The target is a transposase from Hyphomicrobiales, or possibly one domain of it.

Target sequence: MGTLRRDNPPSSDAAILLKDAARIAGRSVTWIRDHRQFGPLVPTEINGRQAITAESLYALLREKRKRPSIYLAVDNTK

Starting nanobody, numbered sequentially along the chain: EVQLVESGGGLVQAGESLRLSCAASGSLSDFTLIGWYRQPPGKQREGVAAITSAGIPRYAESVKGRFAISKANAKNTVYLQMNSLRPEDTAVYYCKVYDFYGEYWGQGTQVTVSS

Computed backbone of the complex, before any changes:
């Protein structure tokens, strides 16, 4: 019986609380909140608490790797 | 470094329009979000409108349908068209840029809307 259901798990839509997103991104909660309000982070909720989708956070982090800040690389002069 | 210069503020009557400009000097290629914030008299600063690096505009609920943000990439300039102004839109308006690592603010421009 070919009833294998490929439920796309919501891992790409998985929710991340603002505090956890800030820790993952290495930024402040305020940075995360502003990018949630105006993009590109996509708002969602976990049990009524403000969150963003994992997909939107990791898409933004991939953009960082494409354009690393040379000023941070220079400032790391040890 | 990025320097931001706002212009276009002033005194207008309710119902009139103003257009704010924010000219960036220096490199703006690494921004994640650029937009406008305002601080009404005696109140906390609040977000008004912003554009992501993909060019997607977003608005605070209080200004949807009245304000329009746009970006002229070739000029390194962001505009805020403010229509149907109300006295509650009175504030110092700031241009703000986020990149991934920090934020930059302009000096602010006063918008005063009299009834």

All structures and binding outcomes described here are computed predictions, not measurements.

The first mutant is F31L+T52R+R58F. In the starting binder, F31 in CDR1 has no steady contact, while in CDR2 T52 lies against target G39 and P40, and R58 against target F38. Predicted affinity is much lower, and the binder finds no reliable position on the target. A long arginine may crowd the space beside G39, or R58 may be missed, but the effects cannot be separated. The starting sequence remains the best design so far.

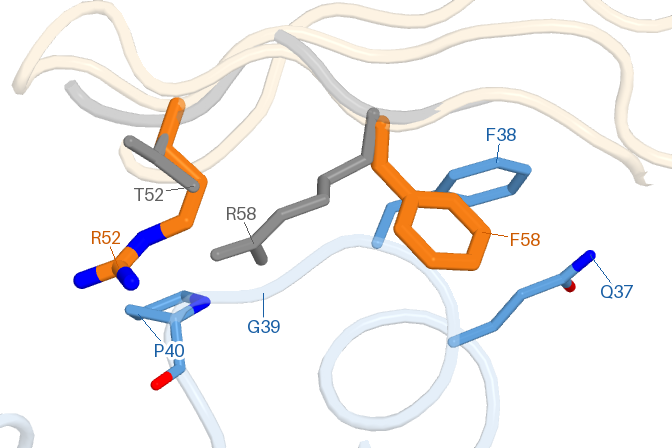
T52R and R58F overlaid on the earlier pose near target F38, G39 and P40, with old side chains gray, new ones orange and target residues blue. In every panel, a dashed line is a polar contact in that particular model; the text counts only contacts that most of the models share.

R58M+F100Y changes the arginine resting on target F38 and a CDR3 phenylalanine that touches target K64 and hydrogen-bonds to target R27 through its backbone. Computed binding goes down, and the pair is dropped. The modelled pose is too uncertain to show new contacts. Both mutants so far remove binder R58, which casts suspicion on that change without isolating it.

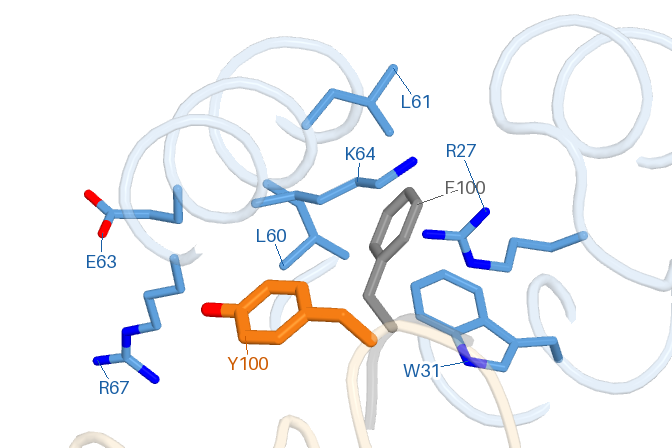
F100Y among target R27, W31, L60, E63, K64 and R67.

Next comes A54G+Y98N+D99M. Binder A54 in CDR2 makes no lasting contact. In CDR3, Y98 sits against target W31, D34 and H35 and hydrogen-bonds to D34, while the backbone of D99 bonds to W31. The combination is predicted to boost binding and becomes the best design so far.

N98 keeps the bond to D34 and the packing on W31 and H35, M99 keeps the backbone bond, and G54 stays clear of the target. Elsewhere, binder Y37 gains packing on target F38, the backbone of binder G47 bonds to target Q37, and binder R58 bonds to the F38 backbone, while binder T52 leaves target G39. A smaller residue at 98 may let the binder seat differently, and methionine removes a negative charge in the neighborhood of the acidic D34.

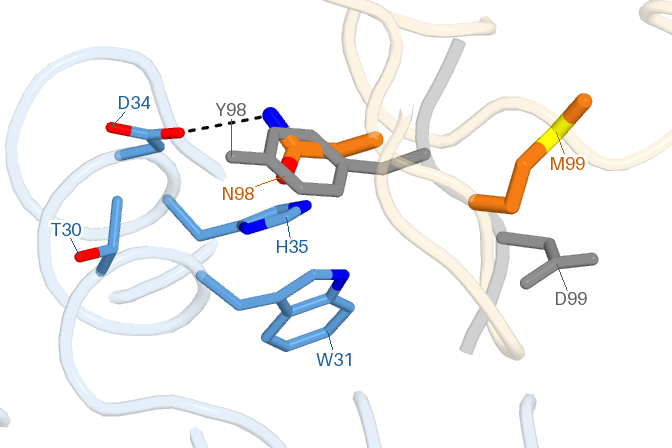
Y98N and D99M beside target T30, W31, D34 and H35.

K96I+E103Q removes two charges from CDR3. Binder K96 forms a salt bridge with target D34, and binder E103 forms one with target R27, besides hydrogen-bonding to target S28 and touching target W31. Predicted affinity is far lower, with no dependable pose, and neither replacement is kept. Isoleucine cannot pair with a carboxylate and glutamine has no charge to offer arginine, so the lost charge pairing is the likely cause.

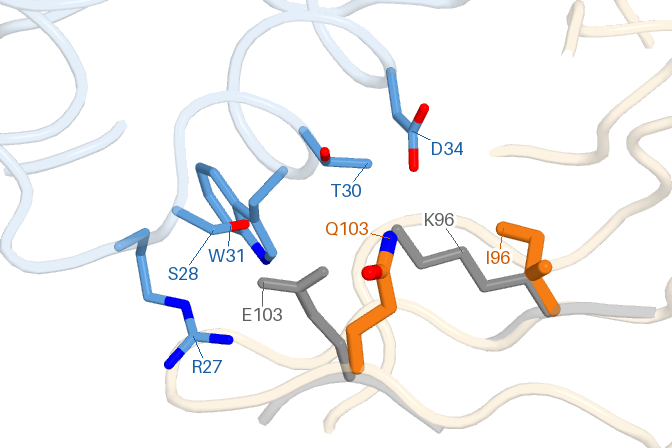
E103Q and K96I overlaid on the earlier pose near target R27, S28, W31 and D34.

N98Y+M99D restores two starting residues while retaining G54. Binder N98 contacts target W31, H35 and D34, and the M99 backbone bonds to W31. Computed binding goes down sharply, so N98 and M99 stay. Tyrosine still bonds to D34, but D99 only grazes W31, and the hydrogen bonds from binder G47, R58 and E103 to target Q37, F38 and S28 disappear. This points to the 98 and 99 pair as the source of the earlier gain, without saying which matters more.

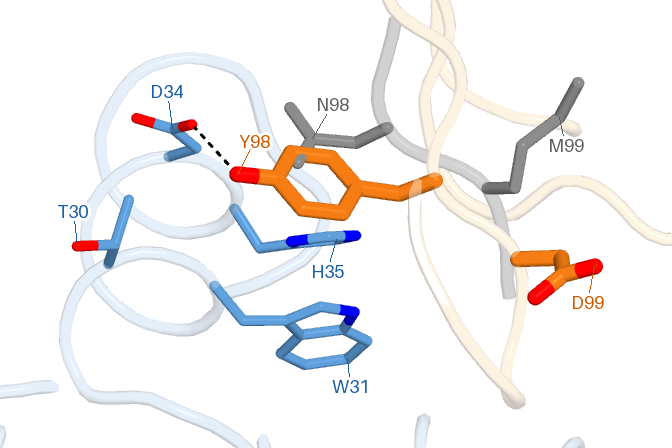
N98Y and M99D with target T30, W31, D34 and H35.

A50S adds a hydroxyl to a CDR2 alanine that rests against target F38. The replacement is predicted to be harmless but offers no advantage, and A50 is retained. Serine packs on the same ring, although binder R58 loses its bond to the F38 backbone. A small side chain seems sufficient here, and that bond is apparently not essential by itself.

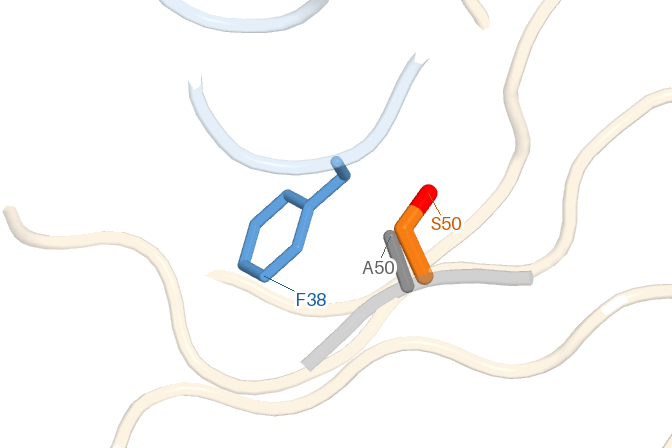
A50S next to target F38.

In M99D+Y101D, aspartates replace binder M99, whose backbone bonds to target W31, and binder Y101, which lies along target K64. The mutant is predicted to diminish binding and is set aside. D99 keeps the backbone bond, while D101 exchanges the K64 packing for a backbone bond to target R27. Binder D30 loses its salt bridge to target R67, the bonds from binder G47 and R58 go, and binder E103 comes close to the like charge of target D34. The extra negative charge, the missing ring or both may shift the loop unfavorably.

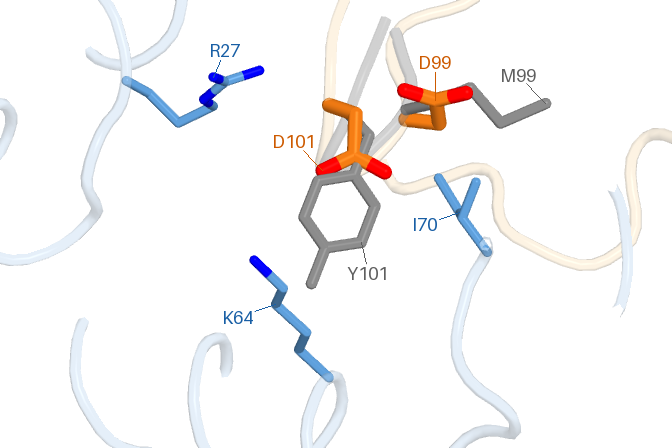
Y101D and M99D near target R27, K64 and I70, with the earlier binder overlaid on the new pose.

T32H enlarges a CDR1 threonine that both touches and hydrogen-bonds to target H35. Predicted affinity is lower, and threonine stays. Histidine preserves both interactions and also reaches target W31, while binder N98 gains packing on target D34. These contacts do not explain the decline, though the ring may be an awkward fit between W31 and H35.

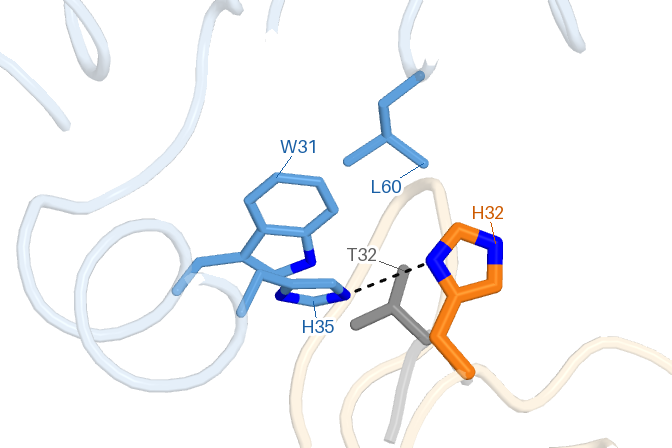
T32H alongside target W31, H35 and L60.

G102L puts a side chain on a CDR3 glycine that only brushes target R27 and W31. This is predicted to be harmful and is not carried forward. Leucine itself makes little contact, just skimming R27. Binder T32 gains packing on W31, but binder E103 loses it and approaches target D34, and binder D30 and R58 lose their bonds to target R67 and F38. Glycine may permit a loop shape that positions its neighbors well.

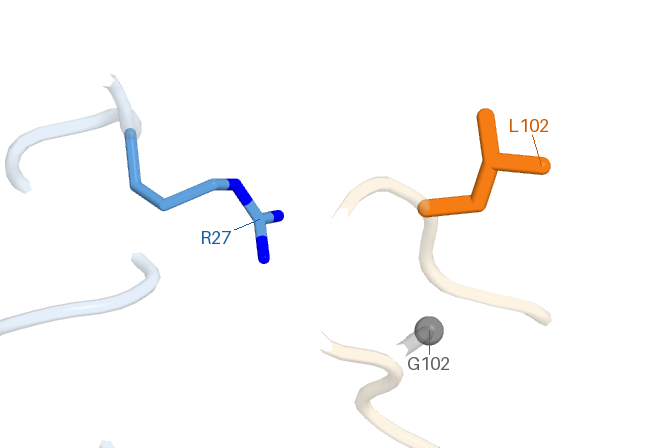
G102L near target R27.

D30W+R58Y substitutes aromatic rings for two charged binder residues. D30 in CDR1 forms a salt bridge with target R67, and R58 both packs against target F38 and bonds to its backbone. Computed binding goes down steeply, leaving the best design so far unchanged. W30 lies against target K66 and R67, and Y58 against target F38 and G39, but both polar interactions are gone. The added ring surface seems a poor substitute for them.

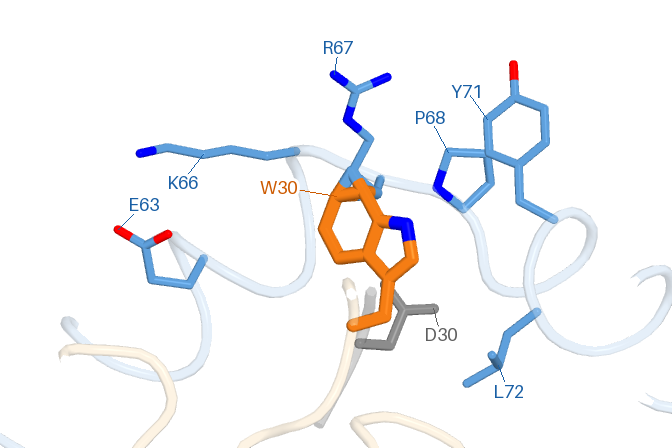
D30W near target E63, K66, R67 and P68, with the earlier binder overlaid on the new pose.

T32S+G102D trims the binder threonine that bonds to target H35 and adds a charge at the glycine lying loosely by target R27 and W31. Predicted affinity is lower, so the pair is discarded. S32 keeps the H35 contacts, D102 forms no salt bridge with R27, and binder R58 loses its bond to the target F38 backbone. The contacts explain little, but the result is consistent with a need for glycine at 102.

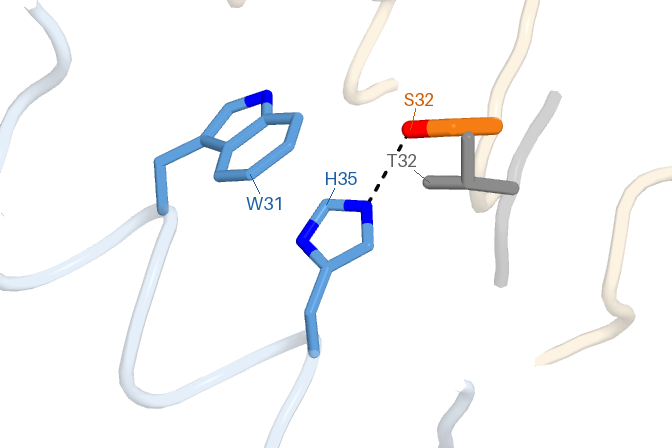
T32S beside target W31 and H35.

T32L+N98Y alters two binder residues that meet target H35: T32 hydrogen-bonds to it, and N98 packs on it and on target W31 while bonding to target D34. Together they are predicted to diminish binding, and neither is adopted. Leucine cannot make the side-chain hydrogen bond and touches target K64 instead. Y98 still bonds to D34, but binder Y37 no longer does, and binder D30 and G47 lose their bonds to target R67 and Q37. Two bulkier residues may push the surfaces out of register.

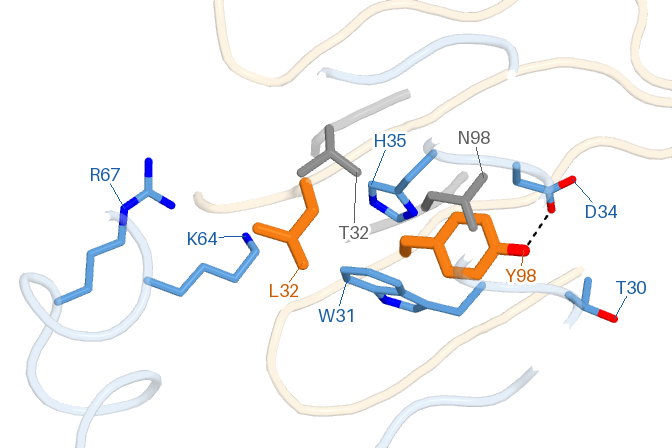
N98Y and T32L with target W31, D34, H35, K64 and R67.

T32I+T52P+Y101L touches all three binder loops. T32 bonds to target H35, T52 now has only slight contact with target F38, and Y101 rests on target K64. Computed binding goes down a long way, no convincing pose emerges, and the mutant is dropped. Isoleucine lacks the hydroxyl, proline could distort CDR2, and leucine offers the lysine no flat ring, so any of them could contribute.

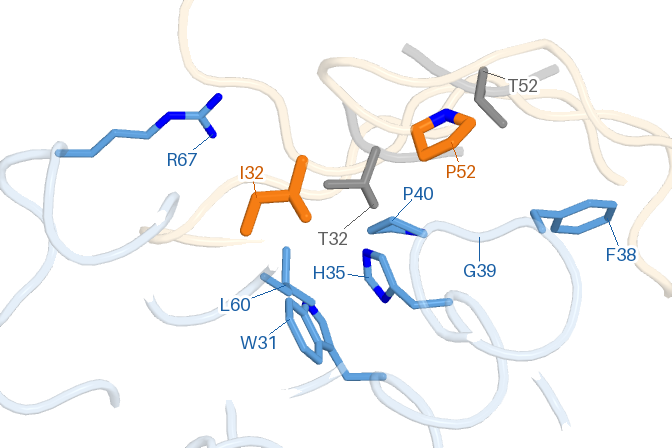
T32I and T52P near target W31, H35, F38, G39 and P40.

K96H+F100N+Y101W reworks CDR3, where binder K96 pairs with target D34, F100 nestles against target L60, E63, K64 and R67, and Y101 also contacts K64. The set is predicted to be very harmful and is not kept. Without a trustworthy pose, the cause is open. Histidine is shorter than lysine and mostly uncharged, asparagine cannot cover the patch that phenylalanine does, and tryptophan needs more room than tyrosine.

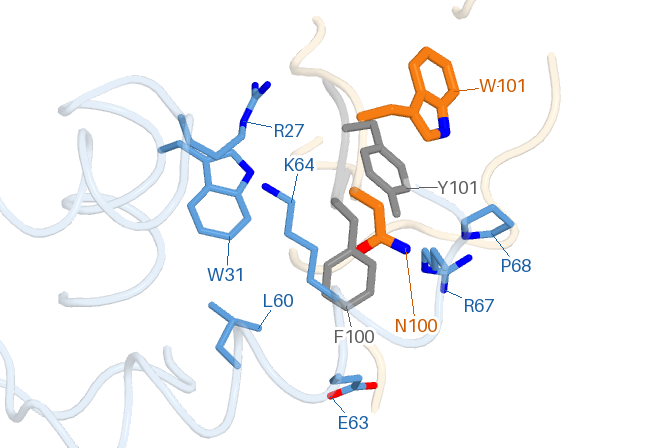
F100N and Y101W overlaid on the earlier pose near target R27, L60, E63, K64 and R67.

F31Y+Y59M changes two peripheral binder residues: F31 has no stable target contact, and Y59 in CDR2 only skims target F38. Predicted affinity is higher, making this the best design so far. Y31 and M59 engage the target no more than their predecessors, and binder D30 even loses its salt bridge to target R67. The contacts do not account for the gain, which may come from an effect of either replacement on the binder's own shape.

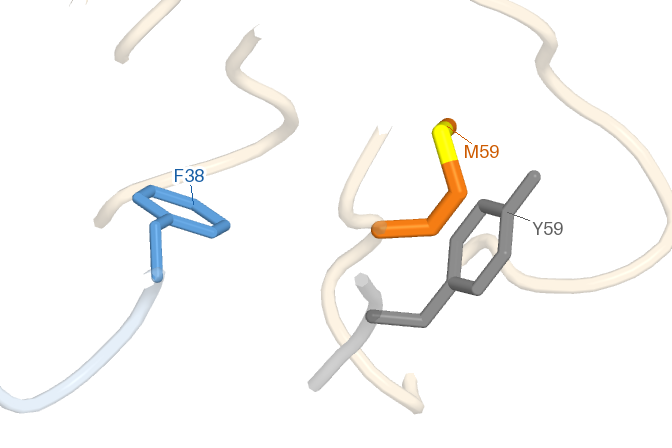
Y59M near target F38.

A50Y+N98S enlarges the binder alanine against target F38 and shortens the asparagine that bonds to target D34 and packs on target W31 and H35. Computed binding goes down heavily, and both earlier residues stay. The binder has no well-defined placement. Since serine is tolerated at 50, tyrosine may simply be too large there, while serine at 98 may fall short of D34.

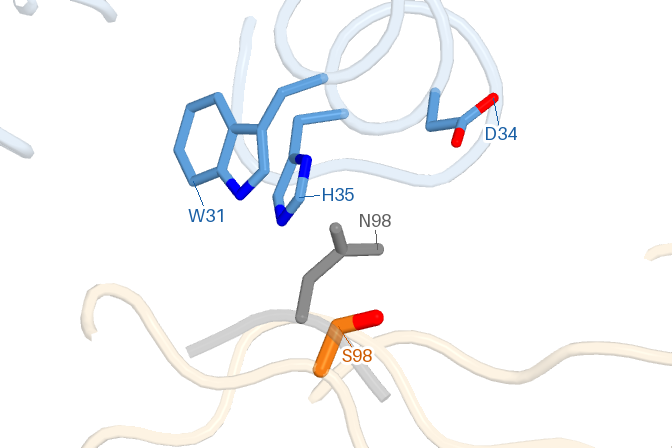
N98S beside target W31, D34 and H35.

F100Y is now tried alone. Binder F100 packs against target L60, E63 and K64, with a backbone bond to target R27. The replacement is predicted to be helpful and joins the best design so far.

Y100 lies against target E63, K64 and R67. Binder Y101 gains a bond to the K64 backbone and packing on R67, and binder D30 recovers its salt bridge with R67. Tyrosine probably suits this patch because its ring covers the greasy stems of the charged side chains while its hydroxyl tolerates their polar tips. The earlier decline with R58M+F100Y now looks more attributable to R58M, although the rest of the binder has changed since.

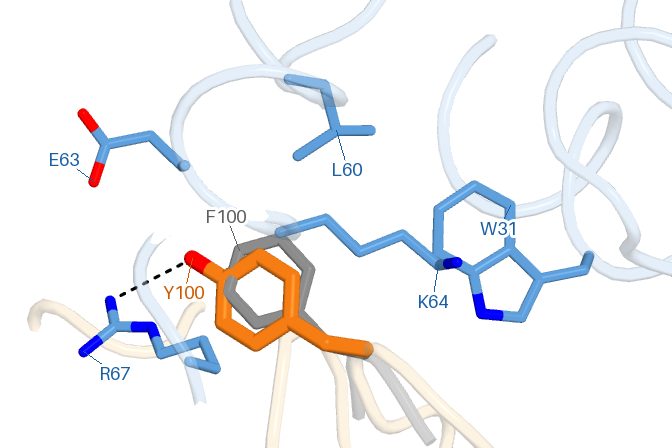
F100Y among target W31, L60, E63, K64 and R67.

G102Q tests a polar, uncharged side chain at the binder glycine that lightly touches target R27 and W31. Predicted affinity is much lower, and glycine stays. Glutamine hardly reaches R27. Binder Y100 gains a backbone bond to R27, but binder Y101 loses its packing on target R67, and binder E103 and R58 lose their bonds to target S28 and F38. With leucine, aspartate and glutamine all appearing in mutants predicted to bind less well, the loop probably needs glycine's flexibility or small size.

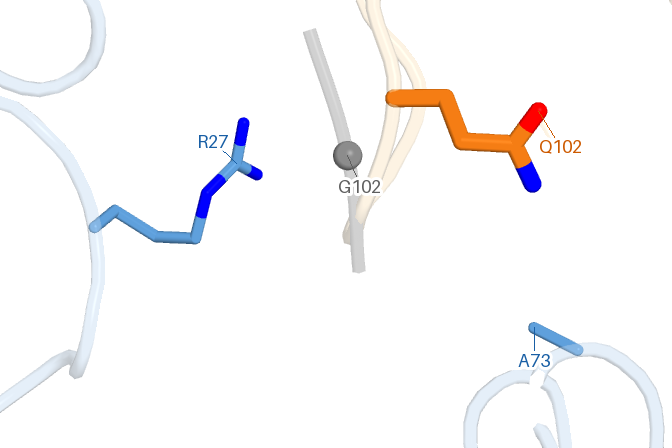
G102Q near target R27 and A73.

G54A returns the starting alanine to a CDR2 position with no steady target contact. Computed binding is essentially unchanged, and G54 is retained. Alanine does not engage the target either, which supports the view that A54G was a passenger alongside Y98N+D99M.

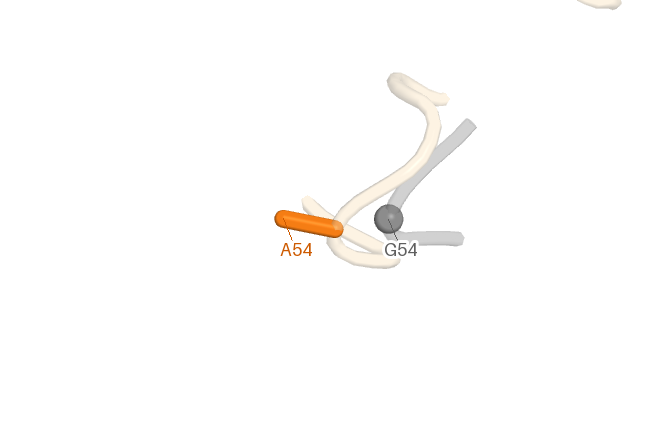
G54A, with no target residue close enough to be drawn.

The best design overall carries F31Y+A54G+Y59M+Y98N+D99M+F100Y. Its predicted affinity is far higher than that of the starting nanobody, and its interface is modelled with confidence.

Final sequence: EVQLVESGGGLVQAGESLRLSCAASGSLSDYTLIGWYRQPPGKQREGVAAITSGGIPRMAESVKGRFAISKANAKNTVYLQMNSLRPEDTAVYYCKVNMYYGEYWGQGTQVTVSS

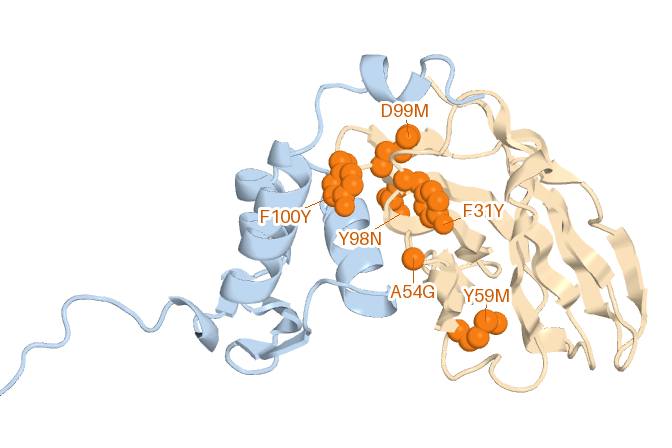
The whole final complex, with the target pale blue, the binder pale orange and side chains that differ from the start shown as orange spheres.

The predictions favor a binder that surrounds the target helix bearing W31, D34 and H35 with well-matched polar groups. Target D34 takes a positive charge from binder K96 and hydrogen bonds from binder Y37 and N98, and target H35 suits the small, hydroxyl-bearing T32 of the binder. N98 is favored together with M99, whose backbone bonds to target W31, and binder E103 covers W31 while bonding to target S28.

On one flank, target F38 is enclosed by binder L33, Y37, a small residue at 50 and R58, with the binder G47 backbone bonding to target Q37. On the other, target E63, K64 and R67 favor tyrosines at binder positions 100 and 101, with binder D30 pairing with R67. Binder Y31 and M59 are worth keeping together despite their unexplained benefit, while position 54 accepts glycine or alanine.

The clearest things to avoid are a side chain at binder position 102, histidine at 32, and the tyrosine and aspartate pair at 98 and 99. Evidence from combined replacements also argues against removing binder K96, E103 or R58, putting bulk at 50, or adding aspartates to CDR3. Extra contact alone does not raise predicted affinity here, and the favored designs preserve the polar partners and the loop shape that appears to position them.